# Designing a minibinder against a Paenibacillus methyltransferase

The target is an FkbM family methyltransferase from Paenibacillus, possibly a single domain of it.

Target sequence: MLQYIQNDEIEKVMVETEPLSMRIEDIGFVNILKIDIEGAEYQAFLGLENNLKNKMIGSIVFELNKLRIGEEWYDFYEFLNKLRMIYGWEFYTLSVDGDLVLSDLKEFFTLDFVENVVMVLK

Starting binder: QRRRDFAAVERYAKKVAKREKEEAKENGEDENKEVITIMVVVYVYEDEDGEERIGIEMGIYLN

The two are predicted to dock like this:
């Protein structure tokens, strides 16, 4: 990684997501990525940006918790919306039976909590 | 609670694996092609000094 950040919380997140991105590069393609990182989702997605743009991941399951994500909330929305508009990702929720339910990304960000958001590469 | 969180994802993964297998069969491809799921989970633990620390666990699952 060429970027250096001295804040301990930021360094930990960037280090952890960097090994994941390298692991996905080594594998080549991952069908499903489940992320459960308690509010650090945007930082994880930033670390995965190349994998997301290069179509190396089939779908991603993650949590949207406004309180835990905090001040990065709108930045995260803009990032995901760019993925939807430019890179063809579609957004769903996941039913308890494992079925995808087509949904609206903007609507998710009007809620305090969505347990399982699924984004799928088209 | 972690187990409950994963139940729907596990069911989804099985459906994805089933779909990939059917498509491979229809296309004359290798039906034993692996479907790769990565699960990344954050956990909290105490170090030797009693300080809370955050770890990340990555599991790679093949179907």
């Amino acid at each position: 990684m060429l970027q250096y950040i001295q804040n301990d919380e930021i360094e930990k997140v960037m280090v952890e997501t960097e090994p994941l991105s390298m692991r996905i590069e080594d594998i080549g393609f991952v069908n499903i990525l489940k992320i459960d990182i308690e509010g650090a989702e945007y930082q994880a997605f930033l670390g995965l940006e190349n994998n997301l743009k290069n179509k190396m991941i089939g779908s991603i399951v993650f949590e949207l918790n406004k309180l835990r994500i905090g001040e990065e909330w709108y930045d995260f929305y803009e990032f995901l919306n760019k993925l939807r508009m430019i890179y063809g990702w579609e957004f769903y929720t996941l039913s308890v039976d494992g079925d995808l339910v087509l949904s609206d990304l903007k609507e998710f960000f009007t809620l305090d909590f969505v347990e399982n958001v699924v984004m799928v590469l088209k | 609670q972690r187990r409950r969180d994963f139940a729907a994802v596990e069911r989804y993964a099985k459906k994805v694996a089933k779909r990939e297998k059917e498509e491979a069969k229809e296309n004359g491809e290798d039906e034993n092609k692996e479907v790769i799921t990565i699960m990344v989970v954050v956990y909290v633990y105490e170090d030797e000094d009693g300080e809370e620390r955050i770890g990340i666990e990555m599991g790679i699952y093949l179907n």

Every structure and binding outcome here is a computed prediction, with no measured affinity behind it.

## The helix and the paired strand

Honestly, the A8S, V9M, I56M, I60L mutant looks like a step backward from the starting design in predicted binding. On the binder's helix, Ser8 keeps alanine's contacts with target Leu94 and Val96, while Met9 reaches beyond target Lys34 to Ile32 and Val61. On the second strand, the new side chains at 56 and 60 lose their packing against target Glu16 and Arg23, and the pose shifts. No one swap can be blamed, and the starting design remains the current lead.

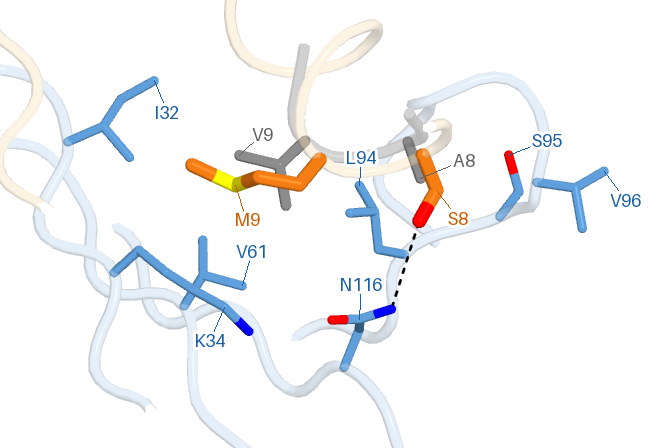
A8S and V9M near target Ile32, Lys34, Val61, Leu94 and Val96, with old side chains gray, new ones orange and target residues blue. These views use one predicted model apiece and draw its polar contacts as dashes; a bond that most other predictions lack is treated as absent in the text.

I36P is predicted to be beneficial for binding, and becomes the current lead. Binder Ile36, in the loop before the first strand, lies against target Val30 and hydrogen-bonds through its backbone to Asn31 and Ile32. Proline has no backbone NH to donate and only grazes Asn31. The strand slides along by two residues: binder Ile38 takes over the pairing with Asn31 and gains contact with target Ile27. Proline probably helps by disfavoring the old register, meaning the old alignment of the paired strands.

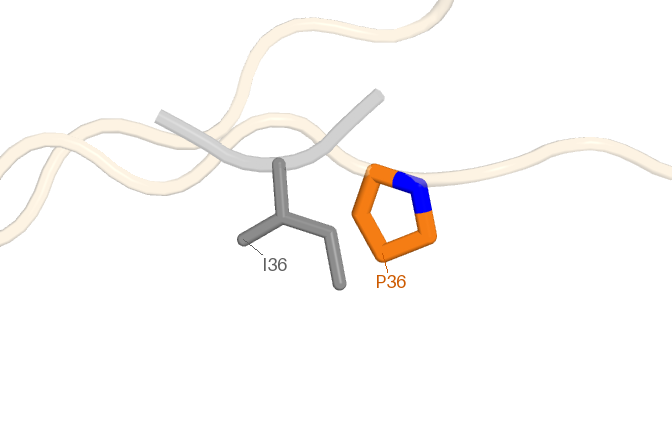
I36P, with the old binder laid onto the new pose and no target residue near enough to draw.

For V42R, the direction of predicted binding is steeply downward. Val42, on the binder's first strand, rests on target Leu20 and makes backbone hydrogen bonds with Lys34 and Asp36. Arginine loses all of this and merely brushes target Asp36 and Ile37, while binder Ile38 comes unpaired from target Asn31. A long, charged side chain seems to fit poorly against this nonpolar patch.

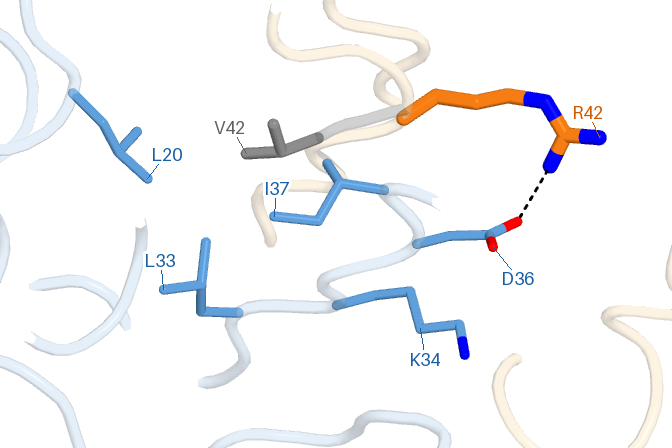
V42R with target Leu20, Leu33, Lys34, Asp36 and Ile37.

Variant V9P, E10L, A13V, V41F gives a predicted affinity loss. Contacts actually grow: binder Pro9 adds target Leu94 and Asn116, Val13 settles onto target Ile32, and Phe41 adds target Asp36. Position 10 stays clear of the target. The contacts do not explain the result, though proline tends to destabilize a helix.

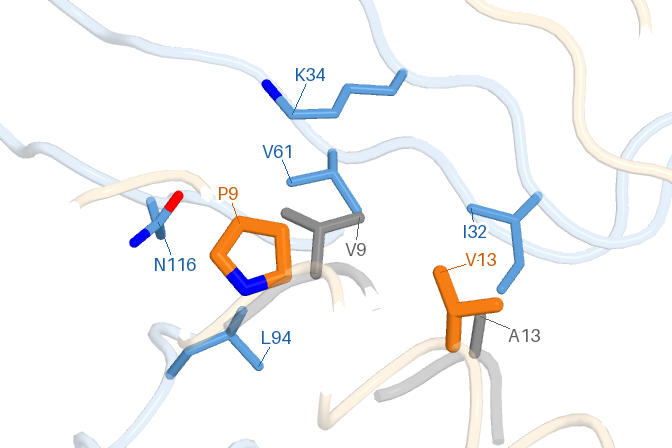
V9P and A13V with target Ile32, Lys34, Val61, Leu94 and Asn116.

## The second strand and its neighbors

Honestly, the Y45L, E57K mutant looks like a step backward in the prediction. Binder position 45 has no stable target contact with either side chain. On the second strand, Glu57 only skims target Ile10, whereas Lys57 lies against Ile10 and Lys12. Bringing two lysines together could be costly, as could removing a tyrosine from the binder's own sheet, but this mutant cannot separate those ideas.

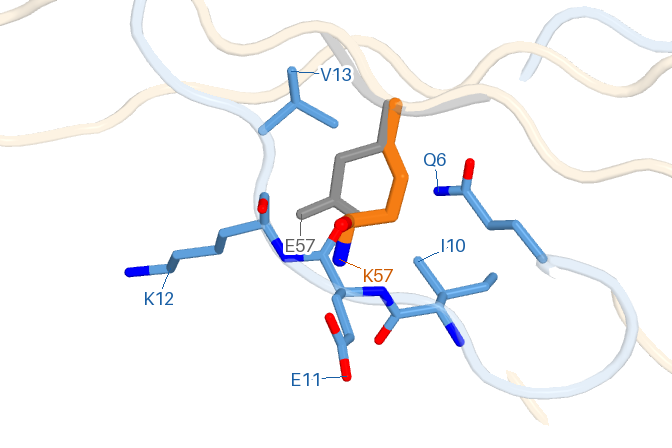
E57K with target Ile10, Glu11 and Lys12.

R2Q, V41I, I56V and E57K together are likely neutral for predicted binding, so the current lead stands. The pose moves, yet binder Ile41 keeps the contact with target Lys34, and Val56 keeps the one with Leu20. Both swaps preserve a branched, nonpolar side chain. Position 2 trades a faint touch on target Asp36 for one on Glu115, and Lys57 makes no lasting contact this time.

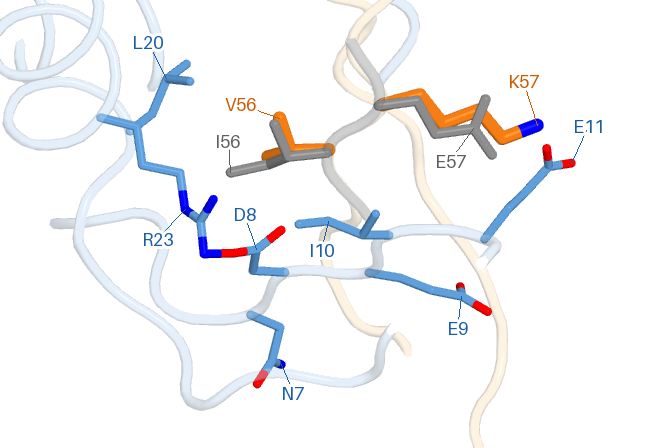
I56V and E57K with target Ile10, Glu11, Leu20 and Arg23.

## Around target Lys34 and Asp36

With F6Y and T37V, predicted binding moves upward, and both swaps enter the current lead. Phe6, in the binder's N-terminal loop, has no steady partner, but Tyr6 leans on target Lys34 and hydrogen-bonds to Asp36. A hydroxyl suits that carboxylate, and a ring suits lysine's hydrocarbon stem. Val37 touches target Asn31 as threonine does, while binder Glu20 loses its hydrogen bond there. Tyrosine offers the clearer explanation, although neither swap is tested alone.

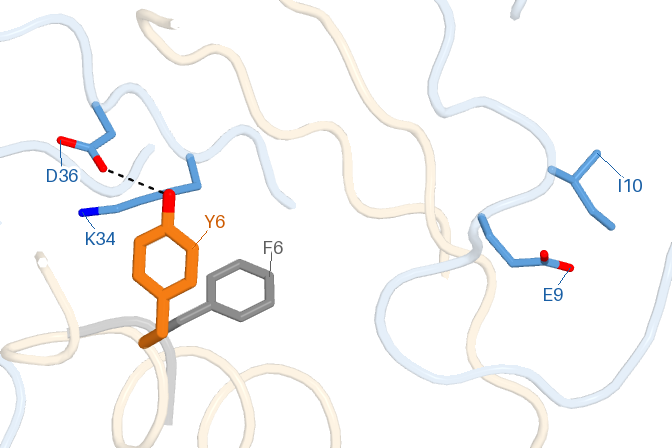
F6Y with target Glu9, Ile10, Lys34 and Asp36.

Variant R4K, K14A, E34K, V42T comes out with lower predicted affinity and a shifted pose. Binder Arg4 forms a salt bridge with target Glu63, which lysine fails to keep despite having the same charge. Binder positions 14 and 34 stay off the target. Thr42 preserves the backbone pairing and the contact with target Leu20, exchanging Ile37 for Ile35. The lost salt bridge is one possible cause.

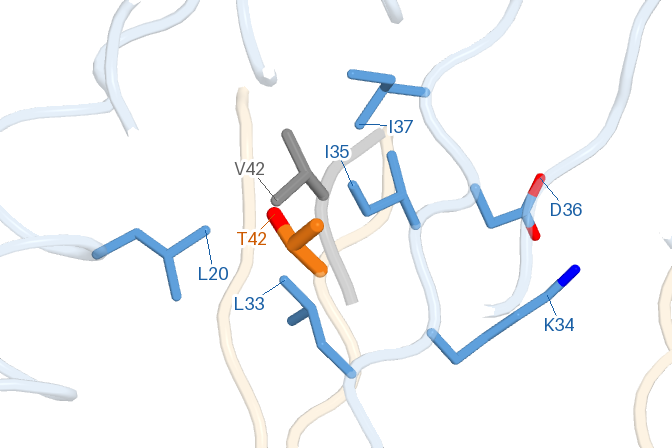
V42T with target Leu20, Lys34, Ile35, Asp36 and Ile37.

## Along the target's strand edge

Honestly, the R2I, P36V mutant looks like a long step backward in modelled binding. Binder position 2 contacts nothing steadily either way. Unlike proline, Val36 packs against target Ile27 and Val30 and pairs with the backbone of Asn31 and Ile32, much as the original isoleucine does. Binder Ile38 gives up Ile27 and its pairing with Asn31. The old register appears to return, suggesting that a residue can gain contacts at the expense of the whole interface.

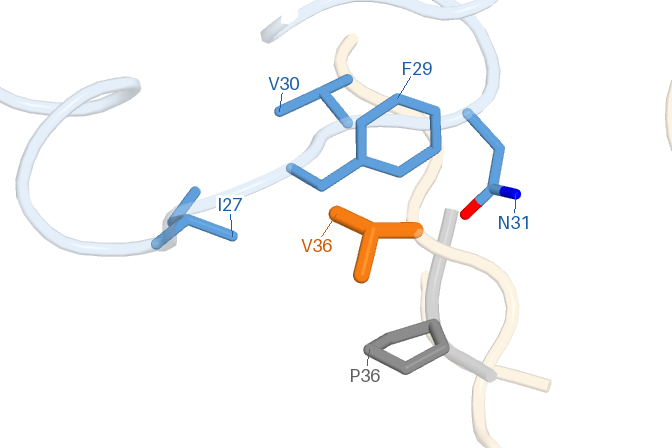
P36V with target Ile27, Phe29, Val30 and Asn31, the old binder laid onto the new pose.

E22K with V44D is expected to be neutral for binding, and is not carried forward. Position 22, on the binder's helix, makes no target contact. Asp44, on the first strand, retains valine's backbone pairing with target Asp36 but loses its packing against Ile37. This end of the strand apparently tolerates a charge.

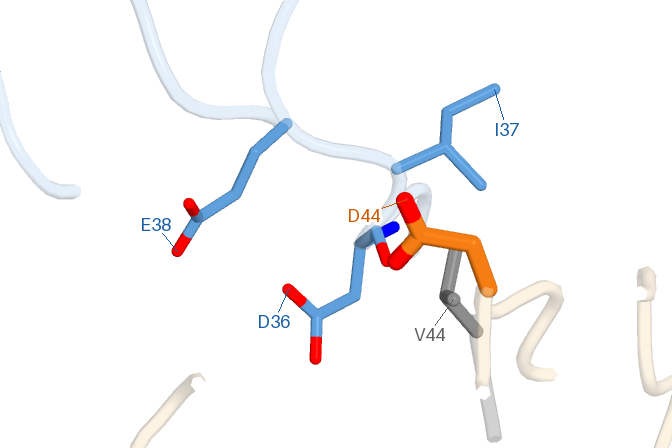
V44D with target Asp36, Ile37 and Glu38.

For D5V, A8S, R11Y and V40P, the predicted direction is downward. Binder Val5 removes a like-charge approach to target Glu115, and Ser8 adds a hydrogen bond to target Asn116. However, Tyr11 loses arginine's hydrogen bond to the target's Val96 backbone, and Pro40 loses the pairing with target Ile32. Binder Tyr6 also lets go of Lys34 and Asp36. These losses plausibly outweigh the gains: here proline interrupts the paired stretch, whereas at 36 it sits just outside.

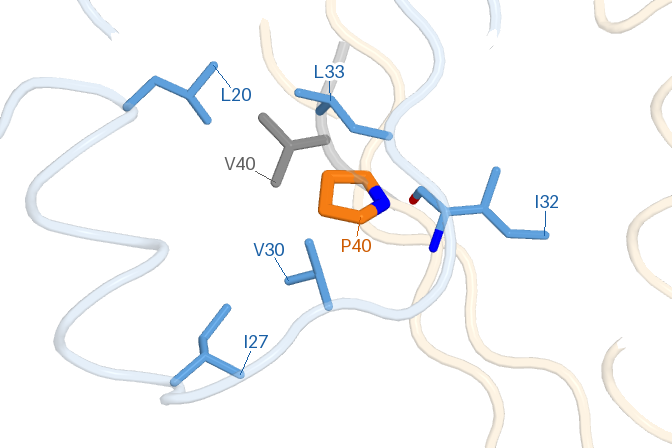
V40P with target Leu20, Ile27, Val30, Ile32 and Leu33.

Variant V42T, on its own, gives predicted affinity parity, leaving the current lead in place. The pose shifts, but binder Thr42 again holds target Leu20 and the backbone bonds to Lys34 and Asp36, trading Ile37 for Ile35. Threonine is shaped like valine, so compactness seems to matter more here than being strictly nonpolar. The earlier loss with R4K, K14A and E34K therefore probably involves those companions.

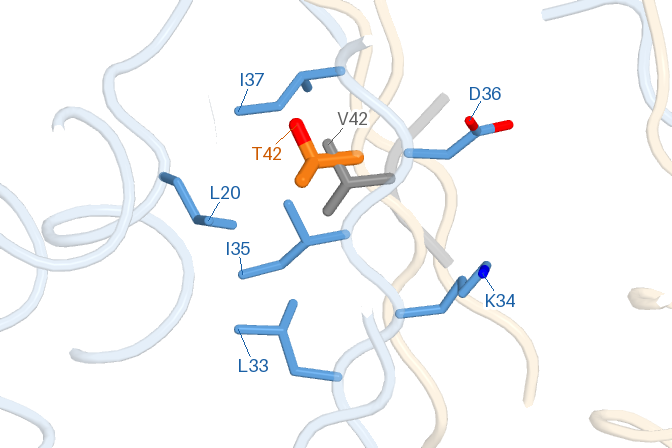
V42T alone with target Leu20, Lys34, Ile35, Asp36 and Ile37.

Honestly, the A7S, V44D, I60T, N63L mutant looks like an improvement in predicted binding, and all four swaps join the current lead. This time binder Asp44 keeps both the pairing with target Asp36 and the packing on Ile37, and adds a hydrogen bond to the Glu38 backbone. Thr60 drops isoleucine's faint contacts with the target's N-terminus, and positions 7 and 63 remain unengaged. The new bond may help, but V44D is neutral alongside E22K, so it cannot take sole credit.

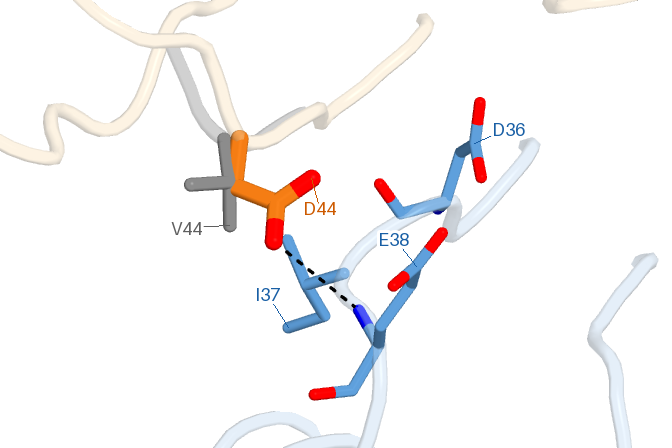
V44D with target Asp36, Ile37 and Glu38.

## The N-terminal loop and the helix face

R4E is likely neutral for modelled binding, and Arg4 stays. In the current lead, this binder arginine forms a salt bridge with target Asp36. Glutamate bridges to target Lys34 instead, but also approaches the acidic Asp36, Glu38 and Glu63. Attraction and repulsion may roughly cancel on this patch of mixed charge.

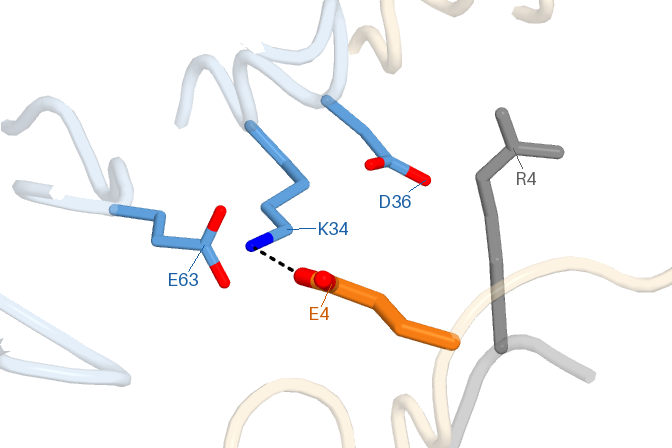
R4E with target Lys34, Asp36 and Glu63.

With Y6Q, Y12A, V40F and L62R, predicted binding heads sharply downward. Binder Tyr12 fills a largely nonpolar pocket lined by target Ile32, Val61, Leu94, Leu100 and Val118, and hydrogen-bonds to Ser59. Alanine hardly reaches those walls. Binder Gln6 leaves Lys34 and Asp36 for the target's own Gln6, and Arg11 loses its hold as the pose changes. Phe40 gains target Leu20, Arg23 and Ile27, and Arg62 bridges to target Glu9, evidently without compensating. The emptied pocket is a leading suspect.

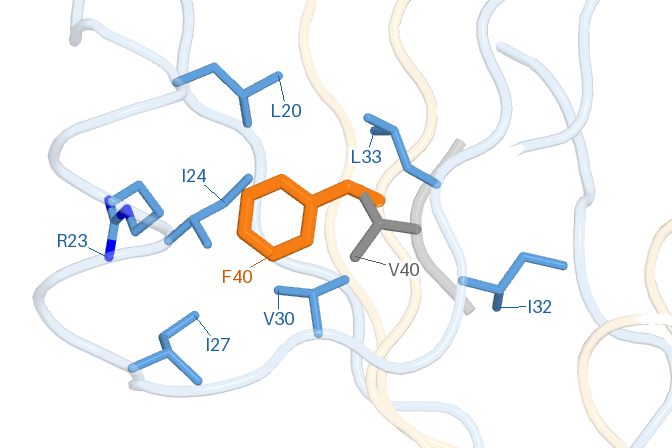
V40F with target Leu20, Arg23, Ile27, Val30, Ile32 and Leu33.

Variant Y6E, Y45W, G55R, M58H brings a large predicted affinity loss. Binder Glu6 loses tyrosine's grip on target Lys34 and Asp36, perhaps repelled by the aspartate. Trp45 stays off the target, Arg55 just grazes target Met14 and Glu16, and His58 keeps methionine's contact with target Ile27. Position 6 shows the clearest damage, though the other swaps could disturb the binder's sheet.

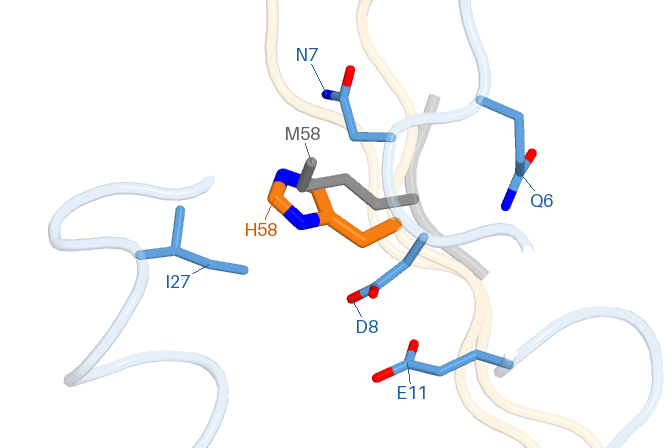
M58H with target Gln6, Asn7, Asp8, Glu11 and Ile27.

Honestly, the A8M mutant looks like a wash in the prediction, and alanine is retained. Met8 keeps the binder helix against target Leu94 and Val96 and adds Ser95, while binder Lys15 gains packing on target Asp99. There seems to be room for a longer side chain here, but little reward.

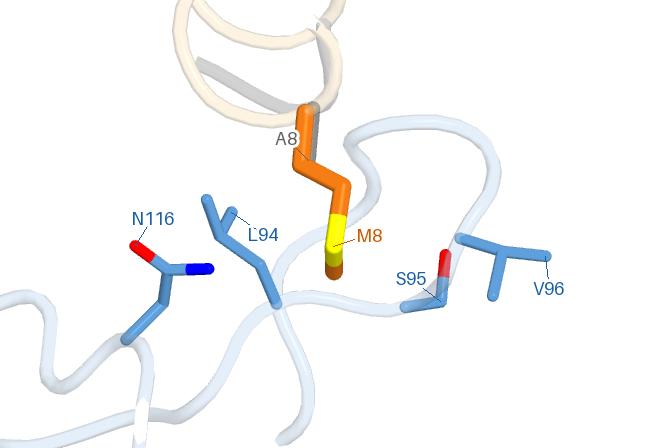
A8M with target Leu94, Ser95, Val96 and Asn116.

## Beside target Asn31

V37N with T60L is predicted to be strongly detrimental to binding. Binder Val37 rests on target Asn31, whereas Asn37 moves over to Ile32 and hydrogen-bonds to its backbone. The pose shifts, binder Ile38 loses its backbone bonds to Asn31, and Tyr6 loses packing on target Asp36. Position 60 has no steady contact either way. Asparagine may compete with the strand pairing, although the swap is not isolated.

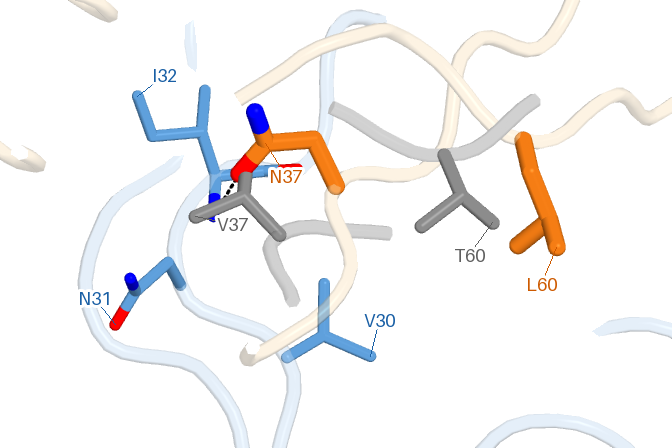
V37N and T60L with target Val30, Asn31 and Ile32, the old binder laid onto the new pose.

## What this target wants

The best design carries F6Y, A7S, I36P, T37V, V44D, I60T and N63L. Its predicted binding is far better than the starting design's, and its interface is modelled with confidence.

Final binder: QRRRDYSAVERYAKKVAKREKEEAKENGEDENKEVPVIMVVVYDYEDEDGEERIGIEMGTYLL

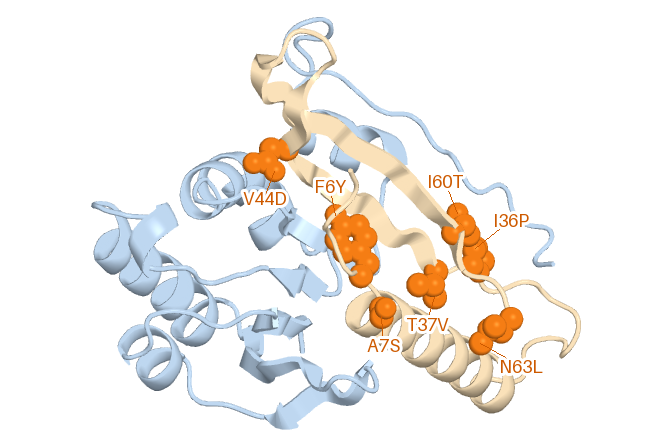
The final complex, with the target pale blue, the binder pale orange and side chains that differ from the start as orange spheres.

The predictions favor a binder strand whose positions 38, 40, 42 and 44 pair with the target backbone from Asn31 to Asp36, with Pro36 apparently setting the register. Binder Ile38, Val40 and Val42, backed by Ile56 and Met58, cover the nonpolar surface around target Leu20, Ile27, Val30 and Leu33. Position 42 does best with a compact valine or threonine, position 37 suits valine, and position 44 accepts aspartate.

On the helix, they favor Tyr12 in the pocket by target Ser59, with Arg11 and Lys15 hydrogen-bonding to the backbone of target Val96 and Asp97. In the loop, they favor Tyr6, whose ring and hydroxyl suit target Lys34 and Asp36. Binder positions 4 and 8 allow some variation.

The predictions argue against arginine at 42 and, less firmly because those swaps come in groups, against removing either interface tyrosine, placing proline at 9 or 40, putting asparagine at 37, or restoring a backbone donor at 36. Across these mutants, extra contacts appear to count for little unless the strand pairing and the tyrosine contacts survive.